# Tuning a minibinder against a bacterial histidine phosphatase family protein

The target was a bacterial protein of the histidine phosphatase family, possibly a single domain of it.

Target sequence: MRLYIIRHADPDYENGTITPEGHLEAKALAERLEDEGIDEIFCSPLNRAIHTMQYTARRLTIKPAIVPWFKELEDWDVEWPPGNRIAAWNVHGEWLRQTKPYPTNDNWHHMVPYLNRGLEVKLRQLHQESDQFMESLGYRREEGKYRILRSNTRKIAIFCHHGLGVTWLSHLLELPLPLMWTGFWMAPSSVTTILMDERSAQWAVPRCLGFSDISHLYKTGLPISTQGLVANVD

The site combined strand residues E79, W80 and P81, helical residues including E94, W95 and Q98, and loops carrying T99 to P101 and M111 to N116. A 74-residue minibinder faced it with two helices.

Starting binder: SEERKKEYERVKKAKEEDKAIFAHFSKLLAEQAKDNKDTLSKEELDNLVSQYESLKELADEMMKYSDEKLKELQ

Predicted complex (target, then binder):
Amino acid sequence: MRLYIIRHADPDYENGTITPEGHLEAKALAERLEDEGIDEIFCSPLNRAIHTMQYTARRLTIKPAIVPWFKELEDWDVEWPPGNRIAAWNVHGEWLRQTKPYPTNDNWHHMVPYLNRGLEVKLRQLHQESDQFMESLGYRREEGKYRILRSNTRKIAIFCHHGLGVTWLSHLLELPLPLMWTGFWMAPSSVTTILMDERSAQWAVPRCLGFSDISHLYKTGLPISTQGLVANVD
Amino acid sequence: SEERKKEYERVKKAKEEDKAIFAHFSKLLAEQAKDNKDTLSKEELDNLVSQYESLKELADEMMKYSDEKLKELQ
Repeated sequence: MRLYIIRHADPDYENGTITPEGHLEAKALAERLEDEGIDEIFCSPLNRAIHTMQYTARRLTIKPAIVPWFKELEDWDVEWPPGNRIAAWNVHGEWLRQTKPYPTNDNWHHMVPYLNRGLEVKLRQLHQESDQFMESLGYRREEGKYRILRSNTRKIAIFCHHGLGVTWLSHLLELPLPLMWTGFWMAPSSVTTILMDERSAQWAVPRCLGFSDISHLYKTGLPISTQGLVANVD
Repeated sequence: SEERKKEYERVKKAKEEDKAIFAHFSKLLAEQAKDNKDTLSKEELDNLVSQYESLKELADEMMKYSDEKLKELQ
């Protein structure tokens, strides 16, 4: 199985949709996804994801399923500086890389800036949703690996968001969450491809084949949106 | 120059924000240790102490860098 995790096209947050540039990105994306041979489409309930997804669903004549837990992570924030709130994935990476002890998947929520934010409870809920979703697709999570219940070569497109996508990848790939948050950025309309790597009859391990791929933008001469980047974006 | 003035204000603002952040997180770590003194394991207490000491070292280093940089830009 392949998962194609897609960040919505260039967002218009004021109007709850995508920009004119985002519509061009979403059209180019649909052409690319047709070439991939997508079998199923799942989508966030948020309009900016739906408006991105619709070009692909129409082009492929696939009825999408709306999946509530693919919505952007709301209220996943920390104080930075005091009196100001930023998204958990916008914490300064140079801080985390200098912290002692070094952040791990086991200790991160005991450490500033994440201490007492309740993010570990929200993360467990997201992990439960992911495990149920993956099991419905034929893969049961067991101690960081996936038992093959139904081996398959299906190609599944998932239209979602940057915060959700990077957070979910930490779970799928067994990578430290604070380092995923600060070291990885999904461009608008980008495609991240995860293979359920079935190296045995019993086990599959998710393997990233490409992260934040914008080949459809390059192919069509469209610029890459820098939305969500805050420094050195020229 | 205009470039030096922009860099001076950028470094000055960053220093003030960092100082506020370090003070805030130092307070949170101290409160966590105090409020849970009787329930934290030795490992959990050692983690809080290590974070506090690391935070203090980082703050001292960054304040020193910022002060030297501001002096050069004057």

All structures and binding outcomes here were estimated by computation, and none was measured. A script chose the mutations, applying each step to the best design so far, the current lead.

## The middle of helix 1

Step 1, F to Q at position 25, left the binder a stronger one in the prediction. F25 had rested against the target's W80, W95, V112 and P113, and glutamine kept all but W95. Elsewhere, binder S50 gained a hydrogen bond to the target's K100 backbone and binder H24 settled against E79, although binder D18 drew near the like-charged E94. Removing the rigid ring may have let the helices seat better. This became the current lead.

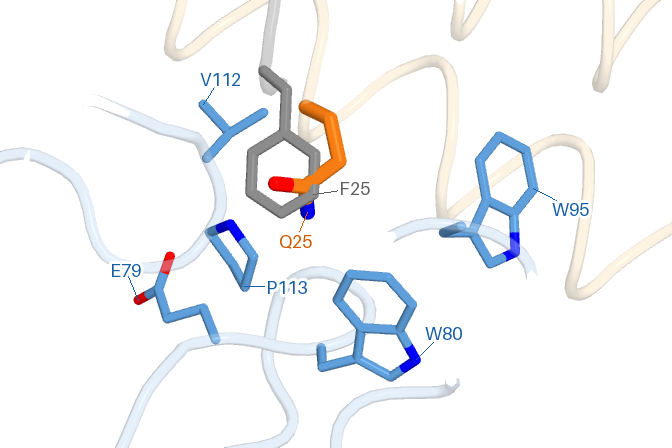
F to Q at position 25 beside target W80, W95, V112 and P113, with the old side chain gray, the new one orange and target residues blue. These views use one predicted model apiece and draw its polar contacts as dashes; the discussion ignores those that don't recur across predictions.

Step 2 changed A to I at position 20, and the predicted hold on the target became far looser. The alanine had touched the target's P81, while the isoleucine version had no reliably modeled binding position. There was probably little room for a larger side chain.

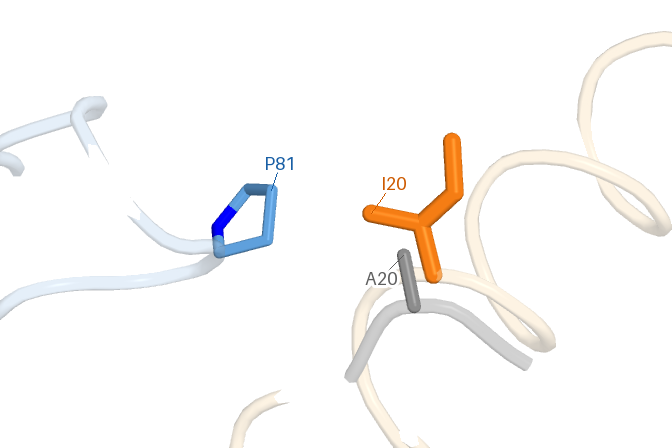
A to I at position 20, next to target P81.

## Both helices around W95 and the loops

With step 3, L to P at position 29 and L to Y at position 55, predicted binding weakened sharply. L29 had leaned on the target's V112, and L55 on W95 and T99. The double mutant could not be placed with confidence. Proline tends to disrupt a helix, making it a suspect, but the two effects could not be separated.

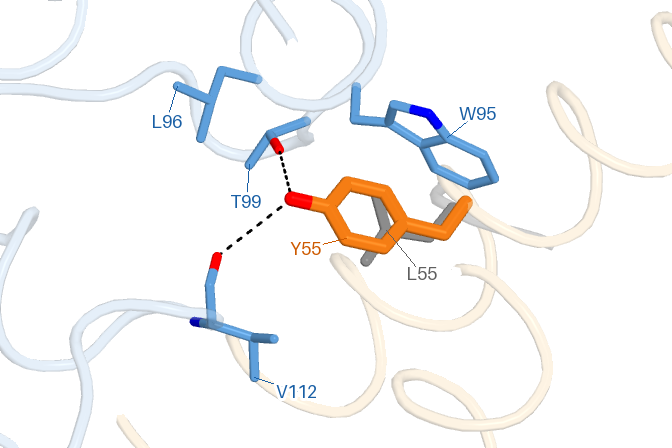
L to Y at position 55, near target W95, T99 and V112.

If step 4's F to Y at position 22 and N to Q at position 47 were made, binding would probably be badly compromised. F22 had contacted the target's W95, and N47 its P101. Adding a hydroxyl to one and a methylene to the other left no trustworthy complex, and either could have been responsible.

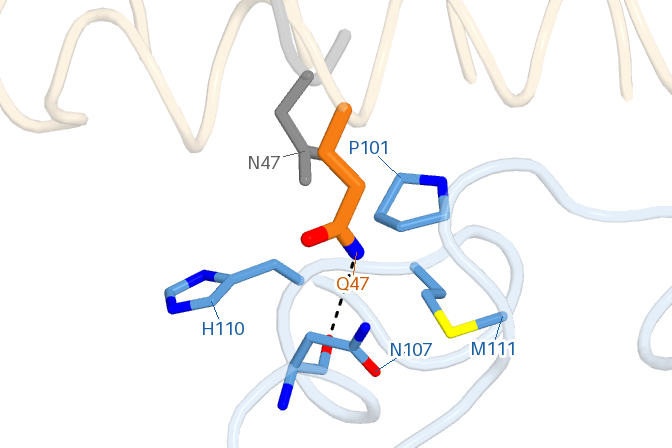
N to Q at position 47, near target P101, H110 and M111.

Where step 5 put in I to V at position 21, predicted affinity slipped. Valine still reached the same target residues, W80, P81 and W95, but binder Q25 lost touch with W80. Being a carbon shorter, valine likely filled the space by the tryptophans less snugly. Binder D18 also left the vicinity of E94, without rescuing the design.

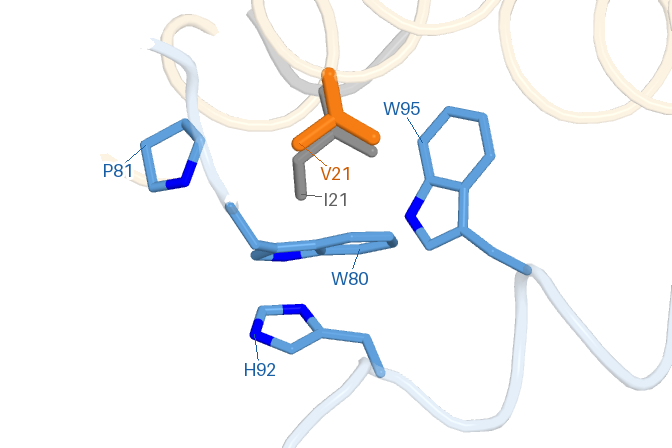
I to V at position 21, among target W80, P81 and W95.

In step 6, the modeled complex suggested that L to V at position 58 loosened binding relative to the current lead. Leucine had spanned the target's E94, W95 and Q98, whereas valine missed E94. Binder S50, Q51 and S54 each lost a hydrogen bond along the target's Q98 to K100 stretch, despite new contacts on helix 1. The shorter side chain may have shifted how helix 2 sat.

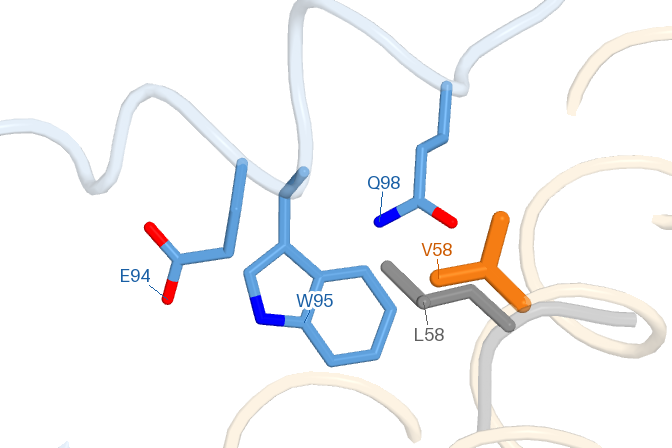
L to V at position 58, facing target E94, W95 and Q98.

## Helix 1 at the edges of the site

Step 7, Q to V at position 32, left a much weaker predicted binder. Glutamine had lain against the target's L115 and hydrogen bonded to N116. Valine's short, nonpolar side chain could not form that bond, which may explain why no convincing complex emerged.

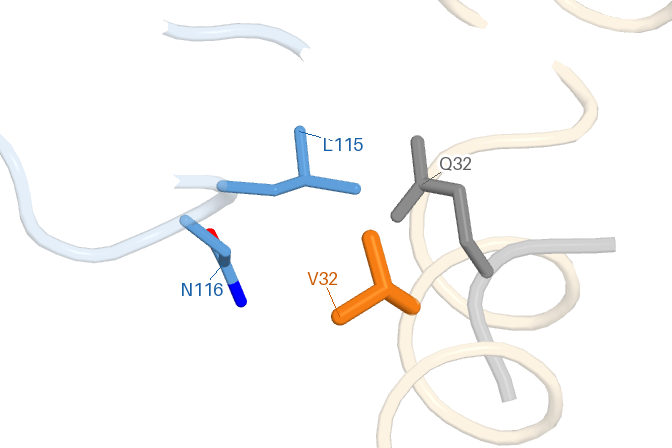
Q to V at position 32, beside target L115 and N116.

Step 8 changed A to Y at position 20, and the computed hold was far looser. Alanine's contact with the target's P81 gave way to an uncertain placement of the whole binder. Since branched and aromatic replacements had fared alike, bulk was the likely problem.

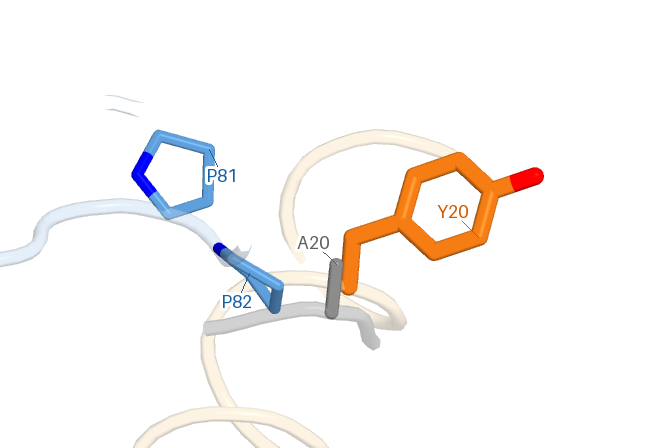
A to Y at position 20, near target P81 and P82.

With step 9, S to A at position 26 and Q to H at position 32, predicted binding improved. Position 26 had no consistent target contact in either form, though alanine generally favors a helix. Histidine preserved both the L115 contact and the hydrogen bond to N116 on the target. These unchanged contacts did not explain the gain, and neither mutation could be credited alone. Both were carried into the current lead.

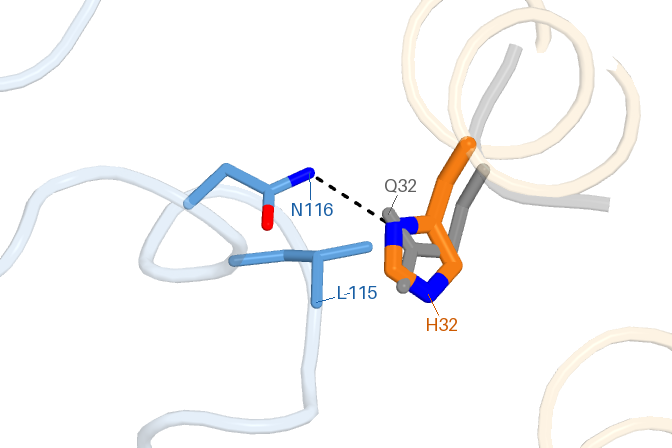
Q to H at position 32, beside target L115 and N116.

## The face spanning E79, W95 and Q98

If step 10's E to N at position 57 and L to M at position 58 were made, binding would be expected to suffer heavily. E57 had hydrogen bonded to the target's Q98, which the shorter asparagine only grazed. Methionine kept leucine's partners, E94, W95 and Q98, but binder Q51 lost contact with T99, and binder A59 with W95. The missing bond and the more flexible side chain were both plausible causes.

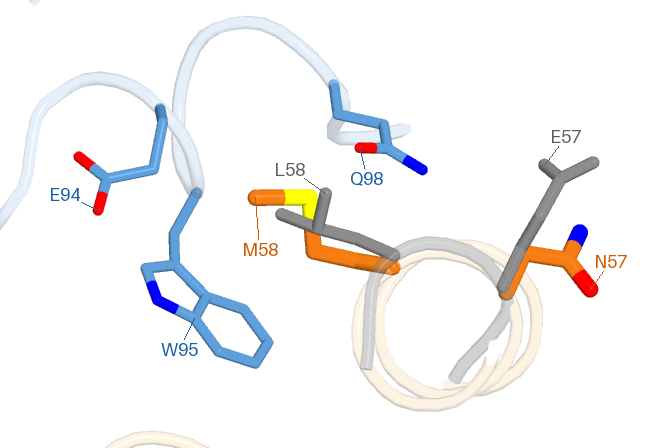
E to N at position 57 and L to M at position 58, facing target E94, W95 and Q98.

Where step 11 combined H to W at position 24 with L to Y at position 55, computed affinity fell steeply. Tryptophan stayed against the target's E79 and P82, but its hydrogen bond went to E79's backbone rather than its side chain. Tyrosine kept leucine's W95 contact and added hydrogen bonds to T99 and the V112 backbone. Meanwhile, binder Q51 lost its T99 contact and its bond to the H110 backbone. The larger rings may have disturbed the existing fit, though neither was tested alone.

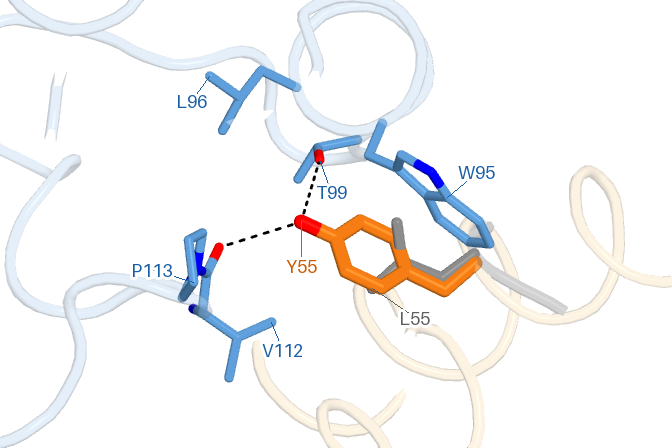
L to Y at position 55, among target W95, T99 and V112.

For step 12, the model suggested that I to M at position 21 greatly loosened binding. Both residues touched the target's W80 and W95, but binder H24 lost its hydrogen bond to E79, and binder D18 again moved away from E94. Together with the valine result, this implied that isoleucine's particular size and branching mattered beyond simple hydrophobicity.

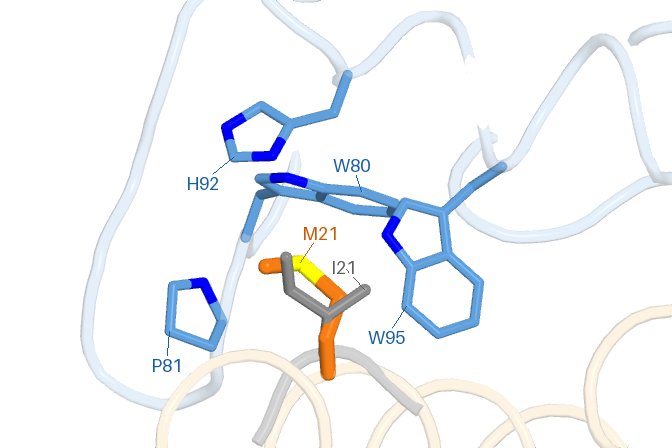
I to M at position 21, near target W80, P81 and W95.

Step 13, A to F at position 59, left the binder weaker in the prediction. Both side chains met the target's W95, and the ring found no new partner. Crowding was possible, but the contacts offered no clear explanation.

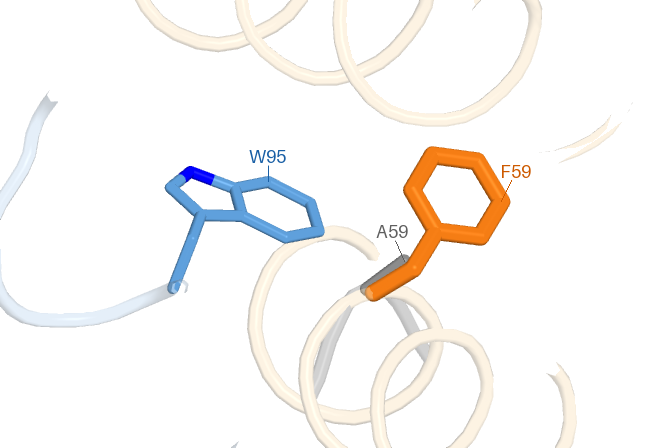
A to F at position 59, next to target W95.

Step 14 changed E to K at position 53, and the predicted hold was about the same. Neither residue made lasting contact with the target, which probably explained why a charge reversal mattered so little. The current lead kept E53.

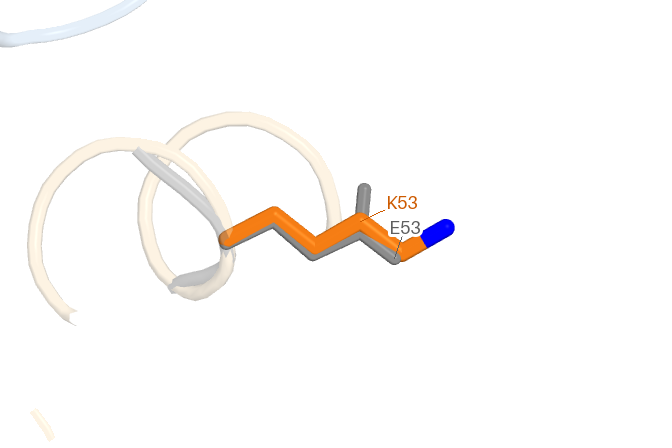
E to K at position 53, with no target residue close enough to draw.

With step 15, Q to L at position 25, predicted binding improved. Leucine retained the target's W80, V112 and P113 and recovered W95. Binder L28 gained contact with P113, and binder H24 moved its hydrogen bond from E79's side chain to its backbone. Across F, Q and L, this spot seemed to prefer a medium-sized side chain to an aromatic ring, with nonpolar leucine best matching its surroundings. The mutation was kept.

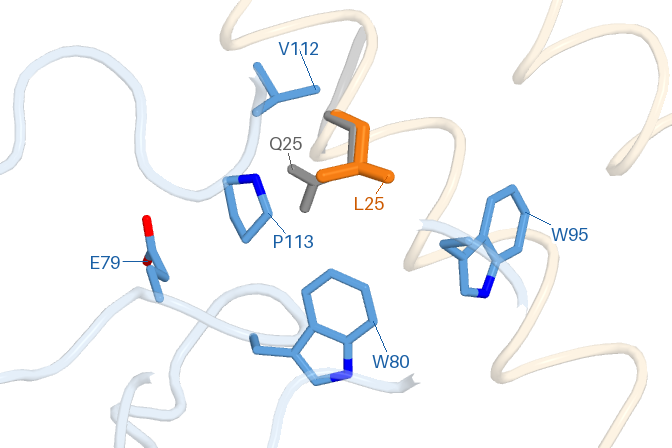
Q to L at position 25, among target W80, W95, V112 and P113.

## The whole interface

The best design came from step 15 and differed from the start by F to L at position 25, S to A at position 26 and Q to H at position 32. Its interface was modeled confidently, and its predicted binding was far better than the starting design's.

Final binder: SEERKKEYERVKKAKEEDKAIFAHLAKLLAEHAKDNKDTLSKEELDNLVSQYESLKELADEMMKYSDEKLKELQ

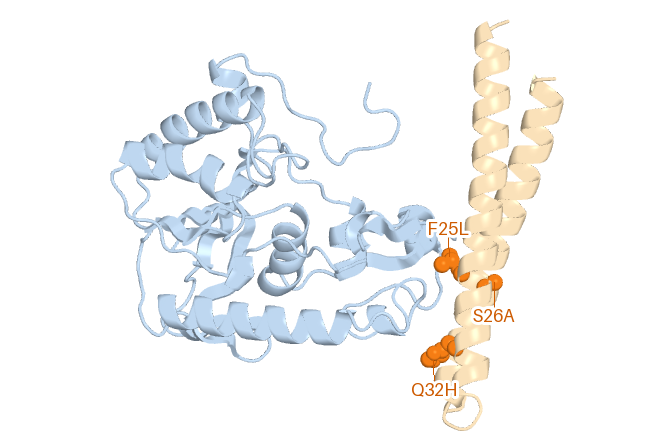
The whole final complex, with the target pale blue, the binder pale orange and side chains changed from the start shown as orange spheres.

The predictions favored a closely fitted nonpolar surface over the target's W80, W95, V112 and P113. On the binder, that meant isoleucine at 21 and leucine at 25 and 58, supported by F22, L28, L29, L55 and M62. Alanine was preferred at 20 and 59.

Around that core, the favored design had polar side chains with enough reach to hydrogen bond: histidine or glutamine at 32 for the target's N116, H24 for E79, E57 for Q98, and S50, Q51 and S54 for the backbone around K100, with Q51 also reaching H110 and V112.

The predictions argued against bulk at binder positions 20 and 59, valine at 21, 32 or 58, and methionine at 21. Proline at 29, tyrosine at 22 or 55, tryptophan at 24, glutamine at 47, asparagine at 57 and methionine at 58 lost only in pairs, so they remained suspects. Overall, the models favored side chains that fit while preserving their neighbors' hydrogen bonds over ones that merely added contacts.